# Shaping a nanobody against ribosomal protein bL12

The target is large ribosomal subunit protein bL12 from Candidatus Hepatoplasma crinochetorum.

Target sequence: MAINIENFIKDLEEMKVADLNKLIKAIEEKFNVSAALQVSAQGQMGDGAENAEKTVVLKSPGENKLAVIKLVRDLLGLGLMEAKKFVDNGGNIKENISADEAEKVAAQFKEIGADVEIK

Starting nanobody (numbered sequentially, not by an antibody scheme): QVQLVESGGGSVQPGESLRLSCQASGRSSSLDVMAWYRQAPGKQRELVARIVNSSFTEYGDSAWGRFTISRDNTRNTVYLQMTSLNVEDTAVYYCNGRSSGSYPGSGTEEYWGRGTQVTVSS

Folding the sequences together gives this model.
């Protein structure tokens, strides 16, 4: 069964901001409790690999494209032209990594002006 | 160390299809960049397809809409679906993979498989 995305978006637009905010907060509490609390490893903090579920996505290289290309080259081991093609297209820089590692990778790109997303 | 093992090669007639597989084993981490190259007798090795993580693919001129690179959910296996094969596709097909670190300057390692023969003959 496929969900009609446009109808779904329309329904969201009709929700009152207060109701949407309550829904978002409830979701955050349920998942934030799981992410922030001791459920992960029974009070032990594991290595980053135990929490490897994040993806860092390059949305746009921004104004400093050459620096972004260089960073992509260094992180992915691509040649110059391969890295340029990747940066021009955008895509997943890293997949299946911990939240901590994702933040470190994303910070490197944000520092040089790139638009990246952690999902 | 990572080992790459190709499979799925063989002899087929023009117009037929083959699916090549390359499985990575060894270290626990999956390779961020994987690719297929080929080398026909007397010719230089050329890129057939590359996949970066699960999101970006690039194809060499020889693939020209006939081949598709893909990757399984574990990221340990990469595939090359070849369709509409012709005699000029006869070559040894090599799997290539690269590992990378978490930060610039951490180094990368490149791995090659032994290759699998694809022969297209009428």

All structures and outcomes here come from comparing computed predictions, not from measurements.

## The CDR3 loop

Problem: Can Y103S be regarded as beneficial for engaging the target?

Solution: No, it is predicted to be inconsequential. This CDR3 tyrosine only grazes target L75 and Q108, and serine still grazes L75, so there seems little to lose. The starting sequence remains the working design.

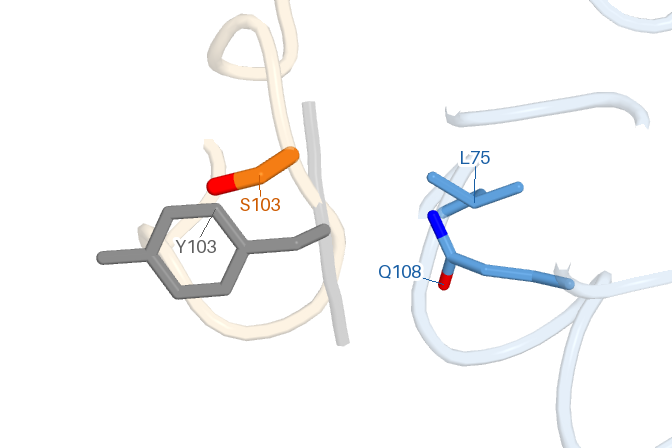
Y103S beside target L75 and Q108, with the old side chain gray, the new one orange and target residues blue. These views use one predicted model apiece and draw its polar contacts as dashes; a bond that most other predictions lack is treated as absent in the text.

Problem: Does the S102L variant bind less or more avidly than the working design?

Solution: More avidly, in the prediction. Serine at this CDR3 position hydrogen-bonds to target E101. Leucine gives up that bond, but lies against target E101 and V105 while its backbone bonds to Q108. Covering this partly nonpolar helix surface probably outweighs the few contacts lost elsewhere. S102L is kept.

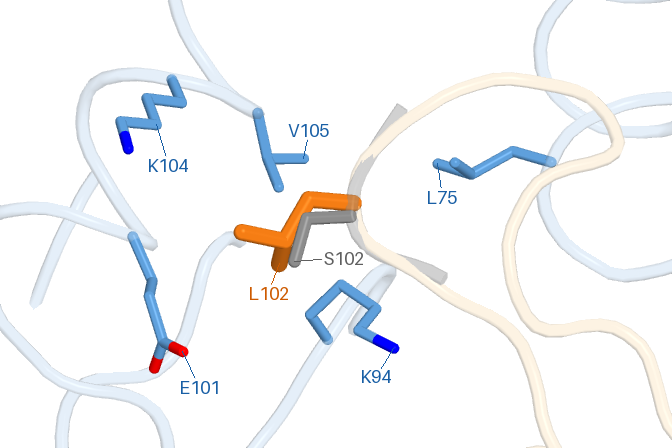
S102L near target L75, K94, E101, K104 and V105, with the old binder overlaid on the new pose.

Problem: What would you expect from R98I?

Solution: Expect stronger binding, probably. The CDR3 arginine touches target G77 and hydrogen-bonds to its backbone. Isoleucine keeps only the touch, and binder D32 regains contact with target L76. A compact, uncharged side chain may suit this leucine-flanked spot better than a long, charged one. R98I is carried forward.

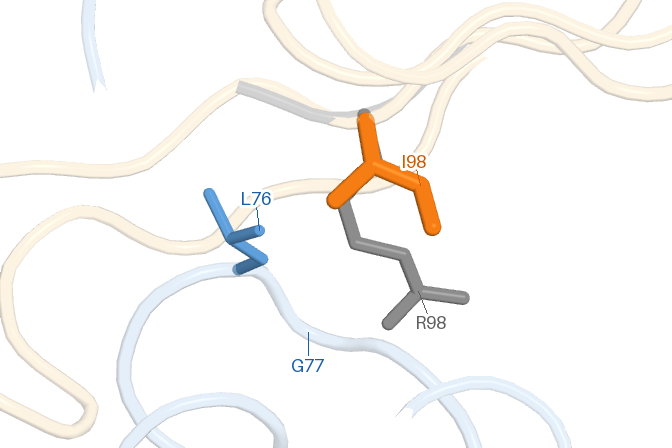
R98I near target L76 and G77, with the old binder overlaid on the new pose.

Problem: Would Y103S now be preferred over the working design?

Solution: No, the working design is predicted to bind better and stays. With L102 and I98 in place, the tyrosine rests on target K104 and Q108, whereas serine merely brushes L75 and Q108. Backbone hydrogen bonds from binder S100 to target K94 and binder G105 to target D74 also disappear. The same change apparently costs more once the ring has a job.

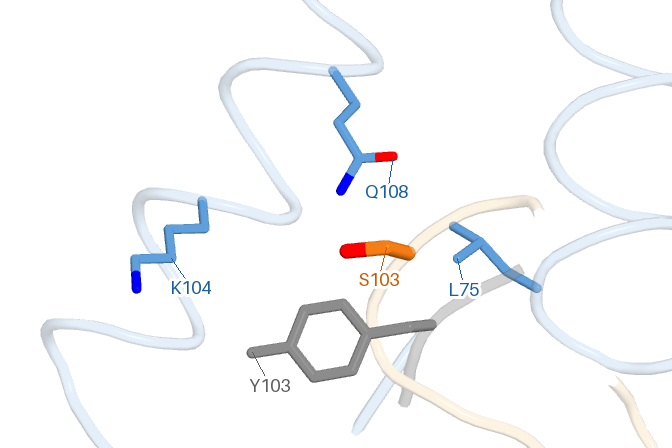
Y103S beside target L75, K104 and Q108.

## CDR1 and CDR2

Problem: Can the D32E variant out-bind the working design?

Solution: No, it falls short in the model and is dropped. Both acids at this CDR1 position touch target L76 and form a salt bridge with K94. Binder G105, however, loses its backbone bond to target D74, so the extra methylene may nudge the fit elsewhere.

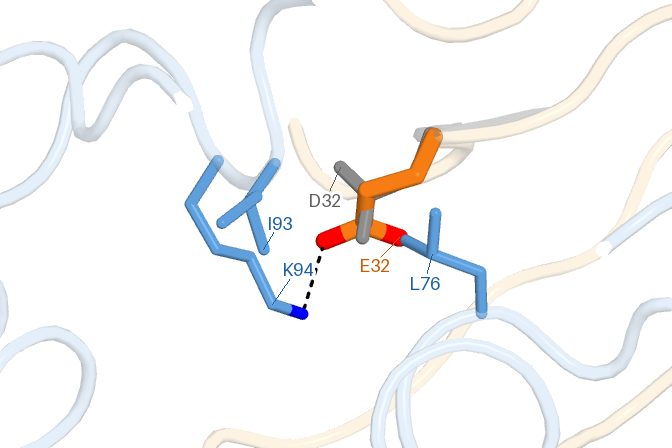
D32E beside target L76, I93 and K94.

Problem: Can F56W be regarded as beneficial?

Solution: No, it is predicted to be detrimental, and F56 stays. Either CDR2 ring sits against target K85, F86 and N89. Binder V33 gains contact with target L76, but binder S100 and G105 lose their backbone bonds to the target. The bulkier ring may unsettle the pose without finding new partners.

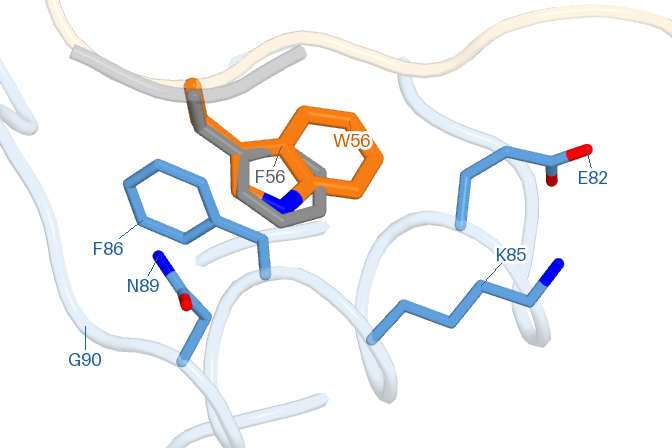
F56W beside target E82, K85, F86, N89 and G90.

Problem: Does the N53Y variant bind less or more avidly than the working design?

Solution: Far less avidly, by prediction, so N53 stays. This CDR2 asparagine hydrogen-bonds to the backbone of target N92 and I93, on a strand. Tyrosine lies along target I93, K94 and E95 without those bonds. The salt bridge from binder framework R75 to target E95 goes too, as do hydrogen bonds from binder S100 and G105. The strand seems to need a small polar partner.

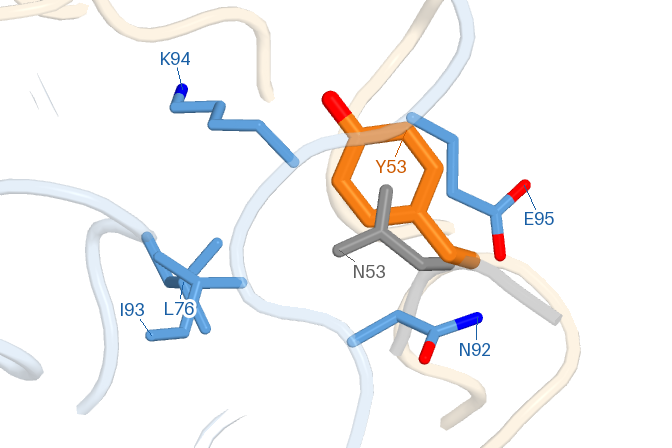
N53Y beside target L76, N92, I93, K94 and E95.

## Across CDR2 and CDR3

Problem: What would you expect from S55G/L102T?

Solution: Expect much weaker binding, likely, and the pair is discarded. In the working design, CDR2's S55 hydrogen-bonds to the backbone of target N92, and CDR3's L102 covers target E101 and V105. Glycine removes the hydroxyl and threonine offers less nonpolar surface. The model cannot place this variant reliably, so its contacts are unknown, and neither change can be blamed individually.

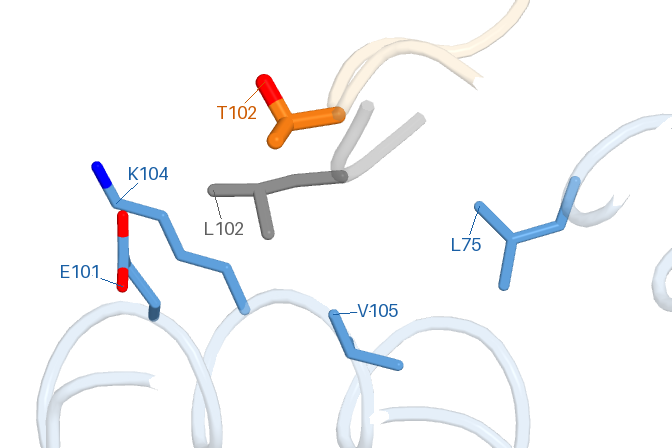
L102T near target L75, E101, K104 and V105, with the variant overlaid on the earlier design's pose.

Problem: Would E58D/T108I be preferred over the working design?

Solution: Yes, it is predicted to bind better. In CDR2, aspartate keeps the salt bridge to target K85 without glutamate's close approach to the like-charged target E82. In CDR3, threonine only skims target D74, L75 and G77, while isoleucine settles against L76 and G77. Either less repulsion or better nonpolar contact could help, and this design cannot separate them. Both changes are kept.

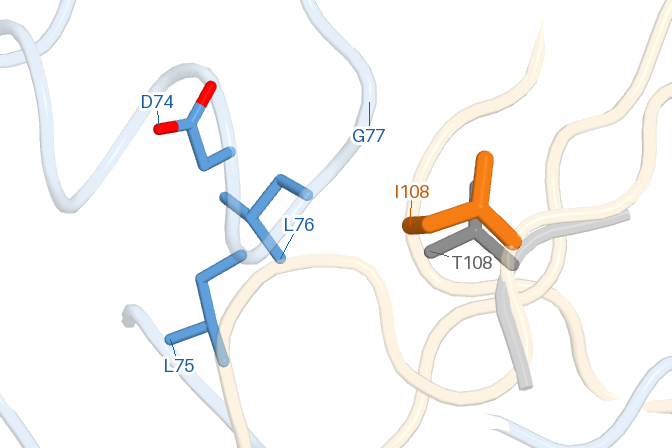
T108I near target D74, L75, L76 and G77, with the old binder overlaid on the new pose.

## CDR1 and CDR3

Problem: Can the S28Q variant out-bind the working design?

Solution: No, the prediction is about a tie. Neither side chain at this CDR1 position makes lasting contact with the target, which probably explains the indifference. S28 stays.

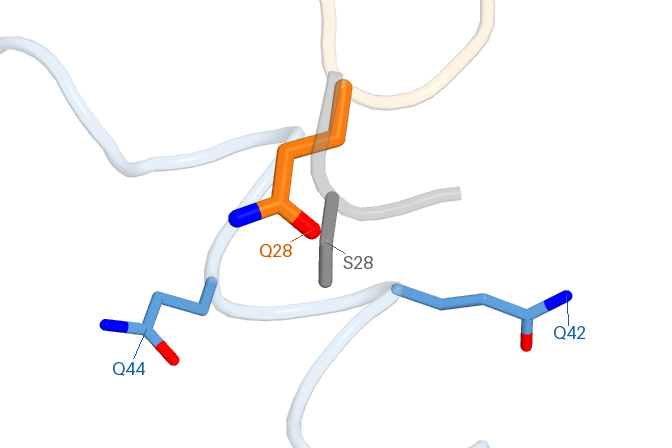
S28Q with target Q42 and Q44.

Problem: Can S100F be regarded as beneficial?

Solution: No, it is modelled as detrimental and is set aside. The CDR3 serine touches target L76 and hydrogen-bonds to K94 through both side chain and backbone. Phenylalanine trades those bonds for contact with target L75, L76 and G77. The pose shifts, reshuffling CDR1 and CDR2 contacts. Added nonpolar contact apparently cannot replace the polar anchor.

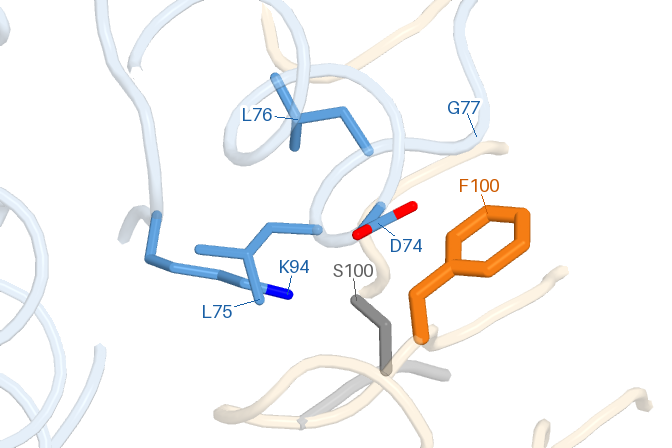
S100F near target D74, L75, L76, G77 and K94, with the old binder overlaid on the new pose.

Problem: Does the G26A/D32E variant bind less or more avidly than the working design?

Solution: Less avidly, the model says, so neither CDR1 change is kept. Position 26 has no stable target contact as glycine or alanine. E32 retains the salt bridge to target K94 and adds contact with L76, so the contacts do not explain the decline. D32E is a suspect, having fared worse alone, but G26A may contribute.

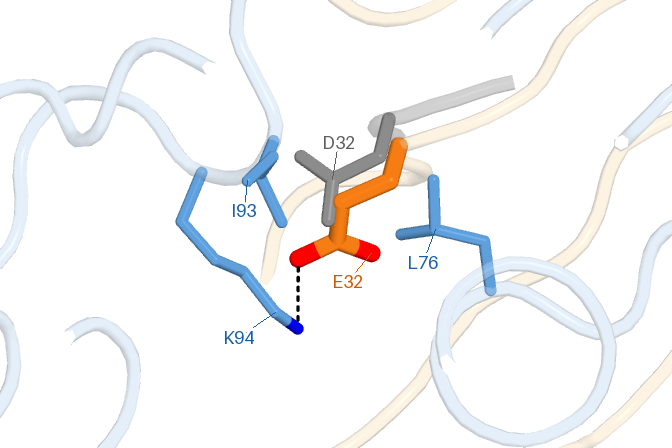
D32E beside target L76, I93 and K94.

Problem: What would you expect from Y103W?

Solution: Expect roughly unchanged binding. Tryptophan rests on target K104 and Q108 just as tyrosine does, though binder I108 loses contact with target L76. Either ring seems adequate at this CDR3 position, and Y103 stays.

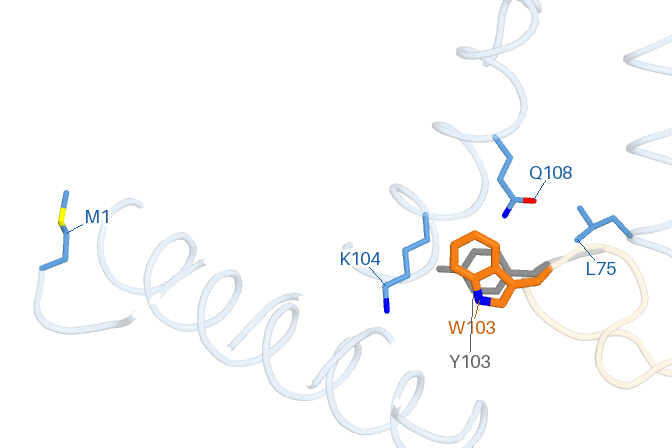
Y103W with target M1, L75, K104 and Q108.

## Acidic positions in CDR2 and CDR3

Problem: Would D58E be preferred over the working design?

Solution: No, neither is predicted to bind better, so D58 stays. Glutamate keeps the salt bridge to target K85 and again approaches target E82, at no evident cost. Because this reverses half of E58D/T108I, it points to T108I as the main source of that gain.

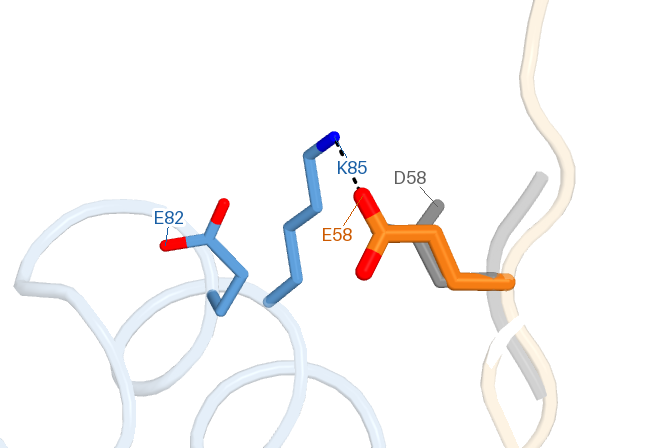
D58E beside target E82 and K85.

Problem: Can the D58G variant out-bind the working design?

Solution: No, it is predicted to fall short and is dropped. Glycine forfeits the salt bridge to target K85, and binder S55 and I98 lose contact with target G91 and G77, respectively. The negative charge here appears to matter more than side-chain length.

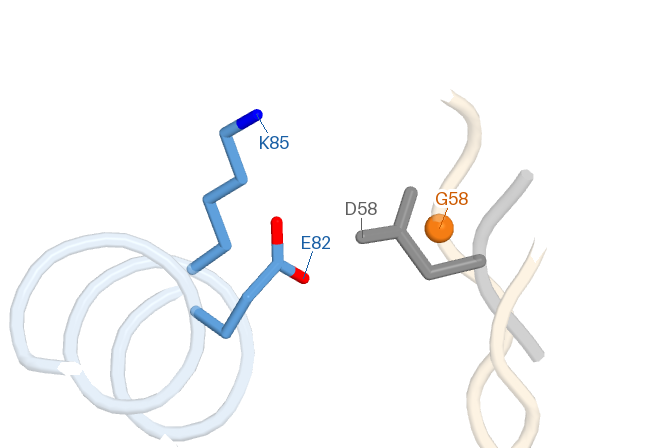
D58G beside target E82 and K85.

Problem: Can E109W be regarded as beneficial?

Solution: No, it is predicted to be detrimental, and E109 stays. Neither side chain at this CDR3 position holds a contact with the target. Binder D32 and S100 gain contacts, but binder G105 loses its bond to target D74 and binder I108 leaves target L76. The effect may be indirect, through the loop's shape.

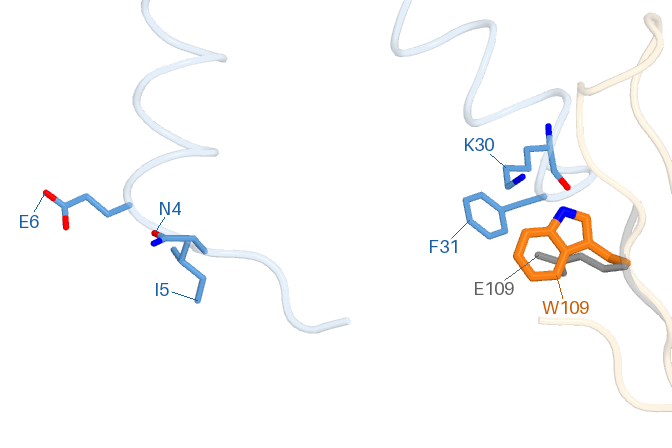
E109W with target N4, I5, E6, K30 and F31.

## What the target wants

The best design carries E58D/R98I/S102L/T108I. It is predicted to bind far better than the start, with a confidently modelled interface.

Final sequence: QVQLVESGGGSVQPGESLRLSCQASGRSSSLDVMAWYRQAPGKQRELVARIVNSSFTDYGDSAWGRFTISRDNTRNTVYLQMTSLNVEDTAVYYCNGISSGLYPGSGIEEYWGRGTQVTVSS

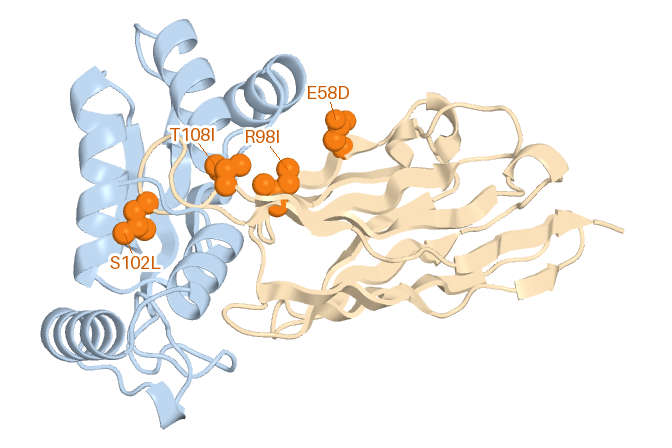
The final complex, with the target pale blue, the binder pale orange and side chains that differ from the start as orange spheres.

Along the target strand from N92 to E95, the predictions favor small polar partners, especially binder N53 and S100. Binder S54 and S55 add hydrogen bonds, though neither was changed alone. Binder D32, R50 and R75 pair with target K94, E82 and E95, respectively, and either acid at binder 58 serves target K85.

On the neighboring helices and loop, the predictions favor nonpolar side chains: binder L102 against target E101 and V105, I98 against G77, and I108 against L76 and G77. Binder F56 suits target K85, F86 and N89, and an aromatic ring at binder 103 suits target K104 and Q108.

The predictions disfavor rings at binder 53 and 100, tryptophan at 56 or 109, a longer acid at 32, glycine at 58 and the pair S55G/L102T. Several weaker designs also lose the backbone bond between binder G105 and target D74, so it is worth watching even when a change lies far away.